Side-chain replacements in a minibinder against BtuD

The target was the archaeal cobalamin import ATP-binding protein BtuD.

Target sequence: MKIDVMNLVHNYSTYKVLKDVSFSVDSGEVVSLLGPNGCGKSTTIKIISSLFKPVSGKIKIDGRSIDEIDPVDRAKLIGYVPQYFTYSSYTTVLETVLIGRTPYMSWSVSEEDLAAVDYALRSMNISDLAERQINELSGGQRQRVFIARAIAQKPVFYLFDEPTSSLDLRHQIDTLTTMRDIIHRDNSGMIVALHDLNLALRYTDKVLILSNGEVYDFGKPEDVLTPKAIFDVYGVNAEIIENEKGRFVLAYE

Starting binder sequence: ENILVKEMRELLKNANDENVSSALIQTERLFEQVVDSGSSEETIEEAEKIFRELIKLFFELRGQ

Predicted complex (target, then binder):
Amino acid sequence: MKIDVMNLVHNYSTYKVLKDVSFSVDSGEVVSLLGPNGCGKSTTIKIISSLFKPVSGKIKIDGRSIDEIDPVDRAKLIGYVPQYFTYSSYTTVLETVLIGRTPYMSWSVSEEDLAAVDYALRSMNISDLAERQINELSGGQRQRVFIARAIAQKPVFYLFDEPTSSLDLRHQIDTLTTMRDIIHRDNSGMIVALHDLNLALRYTDKVLILSNGEVYDFGKPEDVLTPKAIFDVYGVNAEIIENEKGRFVLAYE
Amino acid sequence: ENILVKEMRELLKNANDENVSSALIQTERLFEQVVDSGSSEETIEEAEKIFRELIKLFFELRGQ
């Protein structure tokens, strides 16, 4: 299954955030969105998630415009994990994850719904928190809960808006590797907004570099994350270092 | 009153056992827009209350 993002244009008030953004994502692959703050990463994810309607452009899933897909059916294809987790303070972990089953429920909670929730809780290693309220959790635990909610939704594509920004290094790596394993197991796809060039280089299959609302480059990390690209987009010098563990970006003044 | 919050209130008011899943999906989208638009803390808290009410209703209608 494939998402085609075609010529997106979007404004916040008078500011043109996206000027002409095009790219594609296949199921089975992880695509990272990179670029400086304000370059359009979050806006792009929110448009694909149907949270925002773009000024112009189209998003198609296997040739069907997302505007032509009923919202309930669209929620079976795309799972959005927001950057902010400020609601549902008194809802339990179990209830929060069960909300991911909304597209499949009609009259009552089924055994299939409970099985999907159990799978999601186990995948994120939070089964022991099931009866806790969201407000009783750490920021890292809350994030695991909202990822589990998306897993319970069983989408074909996951959309993550900076899922690692509030995490320490260990949890950043754990989150990305856990999601990559789930993507591989389920043959789903992922679009993830990242800040860290090295996380993108090591844990994603393709990189989309955004600069000033435009696509700077799109392709394999080793082809796209070059010293020239990093200088042009971020204004910093960089060296690419390679060893047995892979390639690394060393940024410097 | 914030237009997004007004829409959320209408979704909650009109929610029933036939439409509550769609209402919940739409209400979450509106709530994310309220948060993303830089709304006041008071407006976000109001939106959160409506969203919690709809979540509660969703489980009541589906928990039978």

All structures were predicted, and every binding outcome was inferred from them rather than measured.

(1) The mutant D17Q+F51H+F59D+R62Q underperformed its parent, the starting design, in silico. In the parent, the binder's loop residue D17 lay against target W107. On binder helix 3, F51 met target Y87, F59 covered target E95, L98 and I99, and R62 ran along target M105, S106 and W107 while hydrogen bonding to the S106 backbone. The mutant could not be placed reliably on the target, so its contacts were unknown. Putting a charged aspartate against leucine and isoleucine was a plausible cost, but its effect could not be separated from those of the other replacements. The parent was kept.

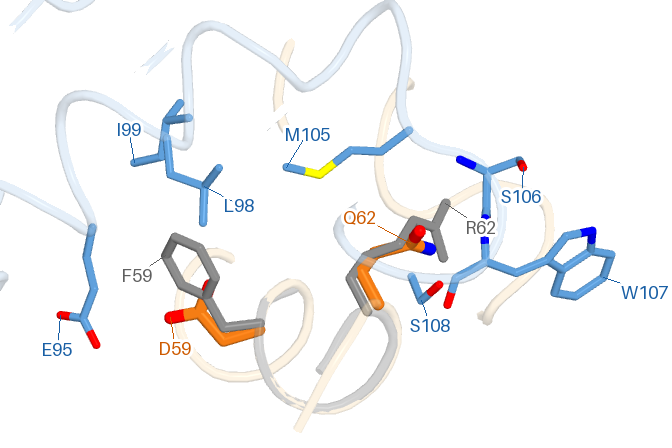
R62Q and F59D laid onto the parent's pose near target L98, I99, M105 and W107, with old side chains in gray, new ones in orange and target residues in blue. Throughout, dashed lines are the polar contacts of just the one model drawn; only those that persist from model to model count as bonds in the text.

(2) With S22V+D36Y, both on binder helix 2, computed binding stayed about level. Binder S22 had only grazed target V72, whereas the valine settled against it. At binder position 36, tyrosine kept the aspartate's contacts with target K46 and F52 but gave up the salt bridge to K46. A small hydrophobic gain may have offset the lost charge pair, or neither change may have mattered much. Neither replacement was carried forward.

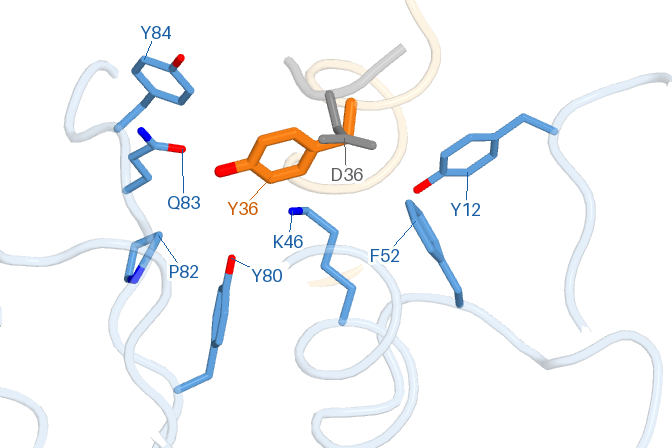
D36Y with target K46, F52 and the surrounding residues.

(3) R29Y+Q33W+D36T+F51Y performed much like the parent in silico. Binder R29 had touched target L51 and hydrogen bonded to the target S50 backbone, with its positive charge close to that of target R74. Tyrosine removed both the bond and the likely repulsion, and rested on target L51 and Y80. Binder W33 traded a hydrogen bond to the target L51 backbone for packing against L51 and F52, while binder T36 still touched target K46 but lost the salt bridge and the F52 contact. Binder Y51 stayed on target Y87 and added a hydrogen bond to target R149. Gains and losses may have cancelled, and the parent remained in place.

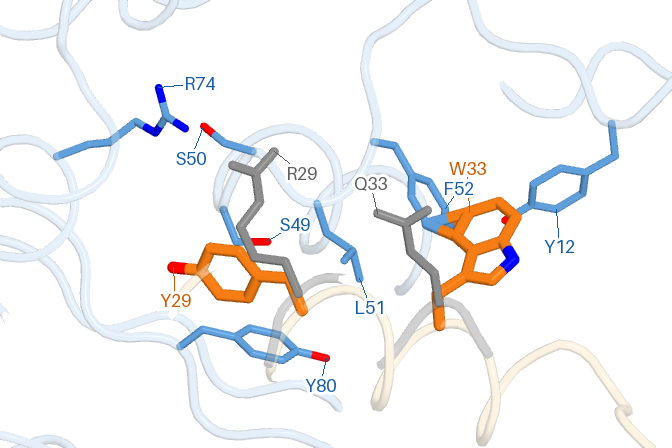
R29Y and Q33W beside target S50, L51, F52, R74 and Y80.

(4) Computed binding went down with L24K+E32D. Binder L24 had sat at the edge of contact with target I99 and T102, and binder E32 had rested against target L51 and P82. No dependable arrangement of the mutant complex emerged. Lysine may have brought an unwelcome charge near a largely nonpolar patch, and aspartate, one methylene shorter than glutamate, may have lacked the necessary reach. Either could have been responsible, and both were discarded.

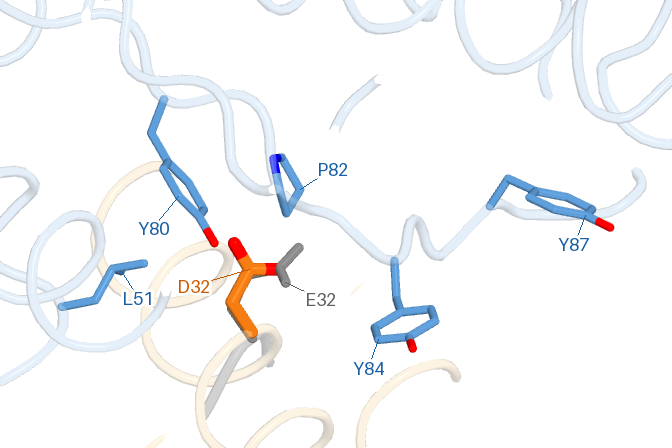
E32D among target L51, Y80, P82, Y84 and Y87.

(5) The single replacement R52H left computed binding essentially unchanged. The arginine, on binder helix 3, had only skimmed target S88 and Y90, whereas histidine sat against S88 and hydrogen bonded to it. Elsewhere, binder E32 gained contact with target T86, and binder Q33 with target L51. Binder E48 left target Y87 and formed a hydrogen bond to the target S89 backbone. The added contacts thus brought no clear predicted advantage, and the replacement was not adopted.

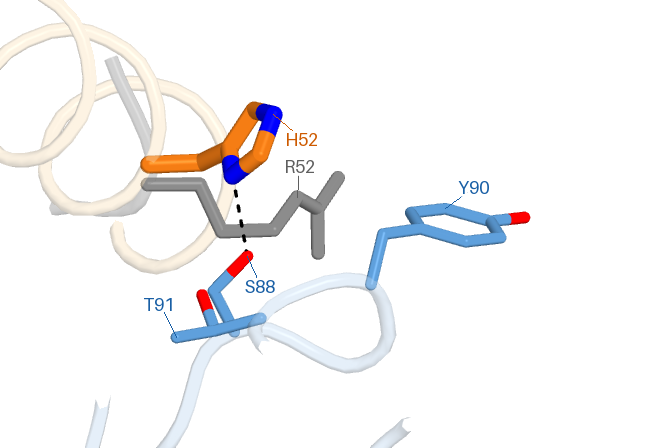
R52H next to target S88, Y90 and T91.

(6) L24H+E28D+F31V+R62L underperformed in silico. In the parent, binder E28 formed a salt bridge with target R149 and a hydrogen bond with target Y87, a residue that binder F31 also leaned on. Binder L24 lay near target I99 and T102, and binder R62 held the target loop from M105 to W107. The mutant's position on the target was too uncertain to interpret. Shorter side chains at positions 28 and 31 may have fallen short of their partners, and a leucine side chain could not reproduce the hydrogen bond of R62, but no single cause was isolated. The starting design remained the parent.

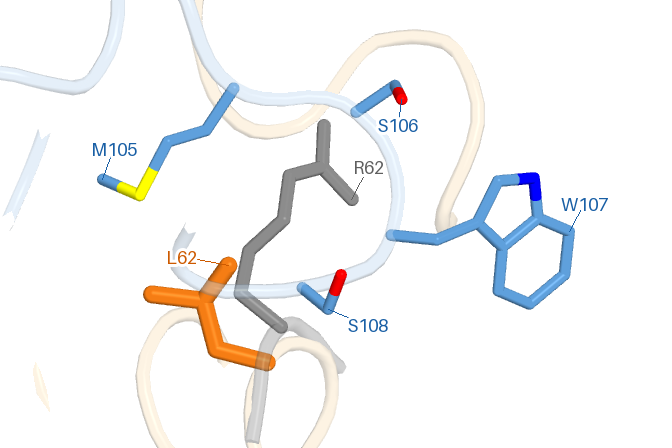
R62L alongside target M105, S106, W107 and S108.

(7) With E32Q, computed binding went up sharply. Glutamate at this helix 2 position had contacted target L51 and P82. Glutamine kept those contacts, extended them to target Y80 and T86, and hydrogen bonded to the backbone of target Y84. The two side chains are nearly the same size, but the amide is neutral and can donate a hydrogen bond, which probably suited a site lined with nonpolar groups and exposed backbone. Binder E48 also gained hydrogen bonds to the backbone and side chain of target S89, and binder R52 came against target S88. Packing was lost between binder F31 and E48 and target Y87, and between binder D36 and target K46. This mutant became the parent.

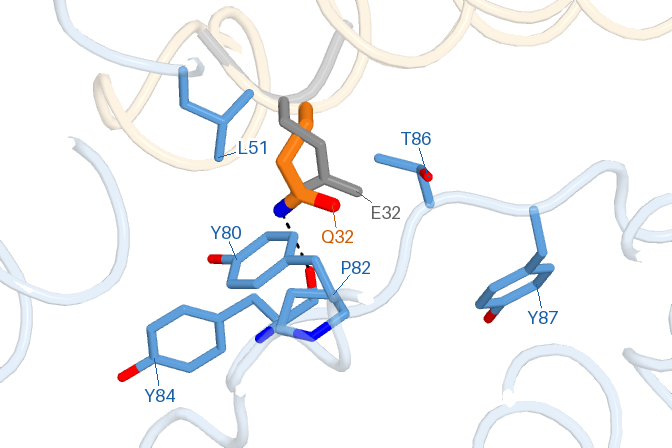
E32Q with target L51, Y80, P82, Y84 and T86.

(8) I44K+F51Y outperformed the new parent in silico. Neither isoleucine nor lysine at binder position 44 made a persistent contact with the target, and tyrosine at position 51 lay against target Y87 just as phenylalanine had. The contacts therefore did not explain the gain, which could not be assigned to either helix 3 replacement alone. Both were carried forward alongside Q32.

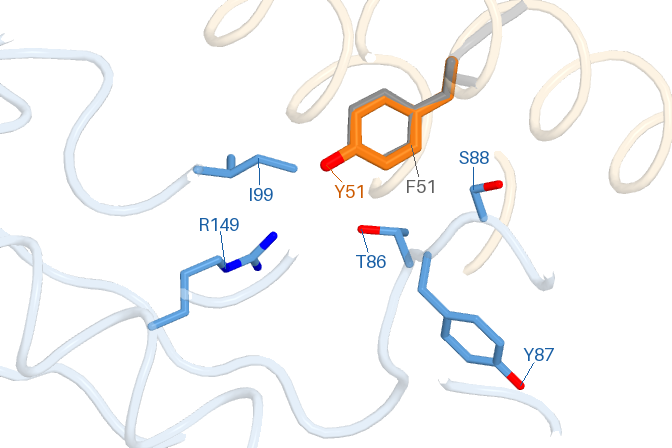
F51Y near target T86, Y87, S88, I99 and R149.

(9) Computed binding fell with I25V. The isoleucine on binder helix 2 had spanned target V72 and T102, whereas valine, one carbon smaller, touched target P71 instead. New contacts from binder L24 to target T102 and from binder Q26 to target P71 did not make up the difference. The longer hydrophobic side chain appeared better able to fill the space between V72 and T102, and I25 was retained.

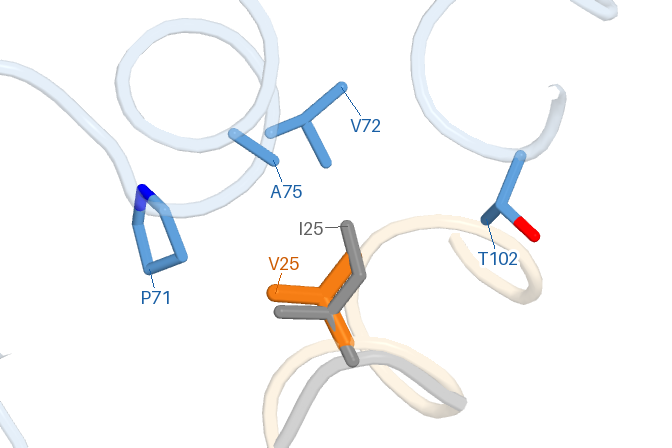
I25V facing target P71, V72, A75 and T102.

(10) The mutant E48S underperformed by a wide margin in silico. From binder helix 3, glutamate had lain against target S88 and hydrogen bonded to both the backbone and the hydroxyl of target S89. Serine lost these interactions and bonded to the backbone of target Y87 instead. The length of glutamate, together with a carboxylate able to accept hydrogen bonds on both oxygens, probably held this target loop in a way that a short hydroxyl side chain could not. The parent kept E48.

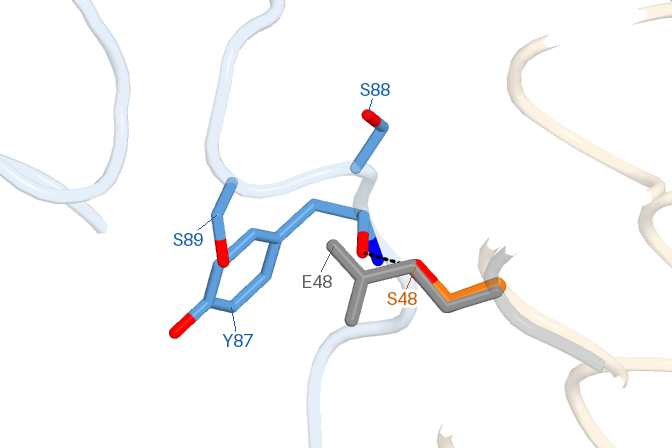
E48S beside target Y87, S88 and S89.

(11) Q32E, which restored the starting residue, sent computed binding steeply down. Glutamate still touched target L51 and Y80, but it lost target P82 and T86 and the hydrogen bond to the Y84 backbone. This mirrored mutant 7 in a binder that now carried K44 and Y51, strengthening the inference that the site preferred a neutral hydrogen bond donor to a carboxylate of similar shape. Q32 stayed.

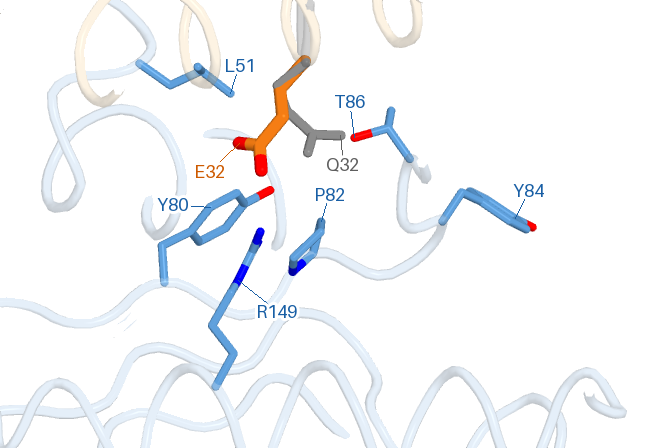
Q32E with target L51, Y80, P82, Y84 and T86.

(12) For S21N+R29Q+F31Y+R52H, computed binding went up. Binder N21 kept the serine's hydrogen bond to the target T102 backbone, added one to the target M105 backbone and nestled against T102. Binder Q29 preserved the arginine's contact with target L51 without its positive charge. Binder Y31 retained the phenylalanine's contact with target T86, and also touched target Y87 and bonded to its backbone. Binder H52 gave up target Y90 but stayed on target S88 and hydrogen bonded to it. In addition, binder I25 and Q26 reached target P71, and binder Y51 bonded to target R149. The new polar contacts plausibly helped, although no replacement could be credited individually, and R52H alone had been neutral in the starting design. All four passed into the parent.

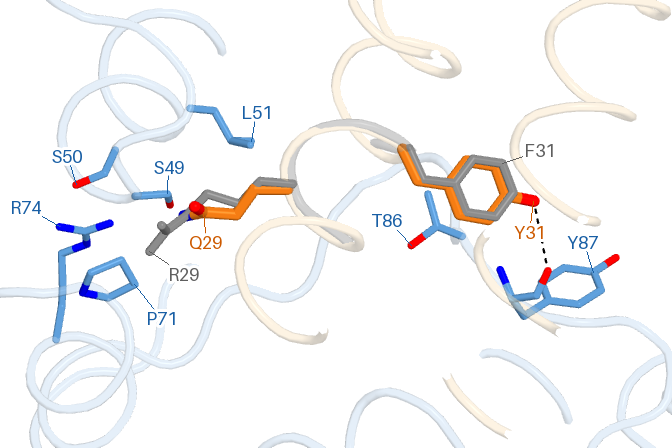
R29Q and F31Y near target S50, L51, R74, T86 and Y87.

(13) F59V+R62Q strongly underperformed this parent in silico. Binder F59 had covered target E95, L98 and I99, whereas valine made no lasting contact. Binder Q62 touched only target M105, losing the arginine's contacts with S106 and W107 and its bond to the S106 backbone. Binder Q64 also came away from target V109. The smaller side chains seemed to loosen the end of helix 3 from the target, although their separate contributions were unresolved. Both replacements were rejected.

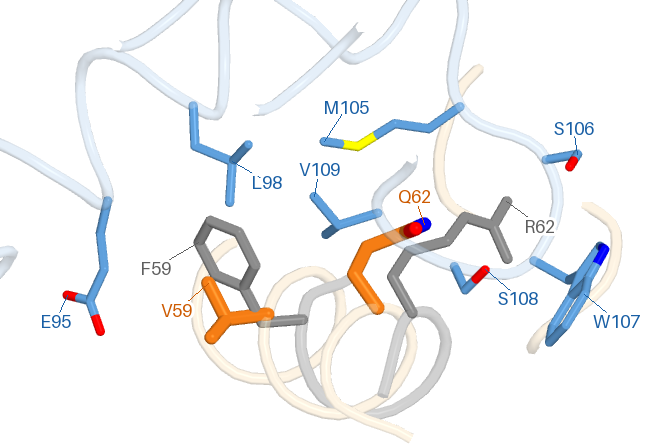
R62Q and F59V with target E95, L98, M105, S106, W107 and V109.

(14) A large drop in computed binding followed N21L+E28W+F58Q+R62S. In the parent, binder N21 bonded to the backbone of target T102 and M105, binder F58 rested on those same residues, and binder R62 gripped the target loop from M105 to W107. Binder E28 paired with target R149. The prediction gave no trustworthy placement for the mutant, so any explanation rested on chemistry alone. Leucine lacked a polar group, tryptophan put bulk in place of a negative charge, glutamine removed an aromatic face, and serine had little of arginine's reach. The parent was left as it was.

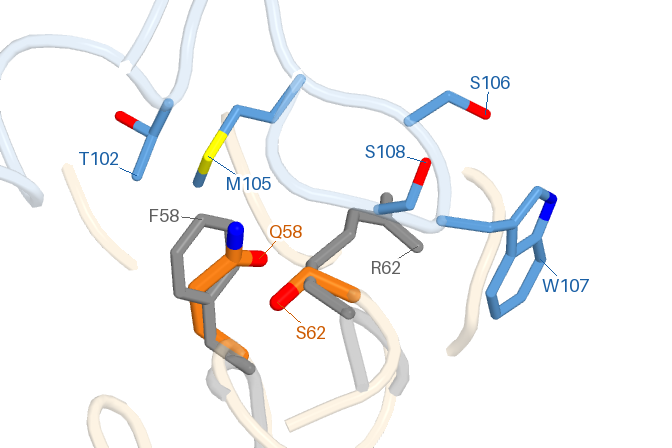
R62S and F58Q near target T102, M105, S106 and W107.

(15) I55T made no appreciable difference to computed binding. Isoleucine on binder helix 3 had pressed against target I99, which the smaller, more polar threonine only brushed, while binder D17 picked up a contact with target W107. Either the packing at position 55 contributed little or the new contact compensated for it. The replacement was not retained.

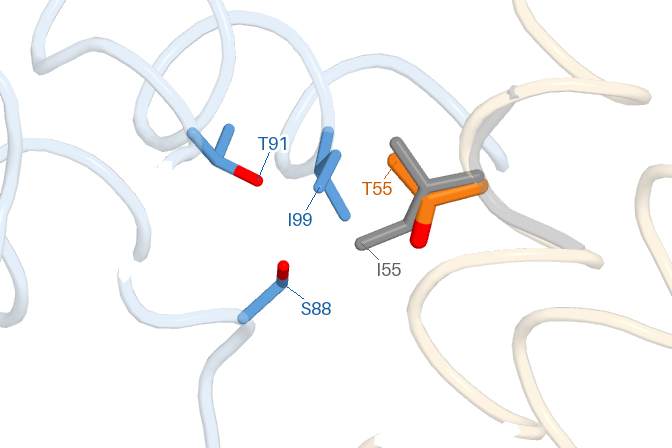
I55T beside target S88, T91 and I99.

The best design overall was mutant 12, which carried S21N+R29Q+F31Y+E32Q+I44K+F51Y+R52H relative to the start. It far outperformed the starting design in silico, and its interface was predicted with confidence.

Final binder sequence: ENILVKEMRELLKNANDENVNSALIQTEQLYQQVVDSGSSEETKEEAEKIYHELIKLFFELRGQ

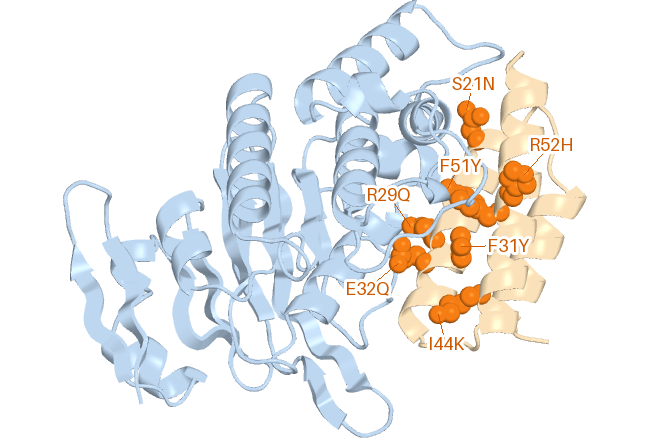
The whole final complex, with the target in pale blue, the binder in pale orange and side chains that differ from the start as orange spheres.

Taken together, the predictions favored a binder whose helices 2 and 3 combined hydrogen bonds to the target's loops with hydrophobic packing against its helices. Single replacements gave the clearest evidence at three binder positions. Position 32 favored a neutral glutamine that could bond to the backbone of target Y84, position 48 a glutamate long enough to reach target S89, and position 25 an isoleucine spanning target V72 and T102.

Support for the other binder positions came from combined replacements and was less certain. The predictions favored designs that kept E28 opposite target R149, aromatic F58 and F59 against the target surface from E95 to M105, and the long R62 along target M105 to W107. Binder N21, Y31, Y51 and H52, each hydrogen bonded to the target in the final model, arrived in groups that raised computed binding, as did Q29 and K44. Changes at positions 22, 33, 36 and 55 were tolerated without evident benefit. The predictions argued against an acidic residue at position 32, against shortening I25 or E48 and, more tentatively, against giving up the aromatic and arginine contacts at the end of helix 3.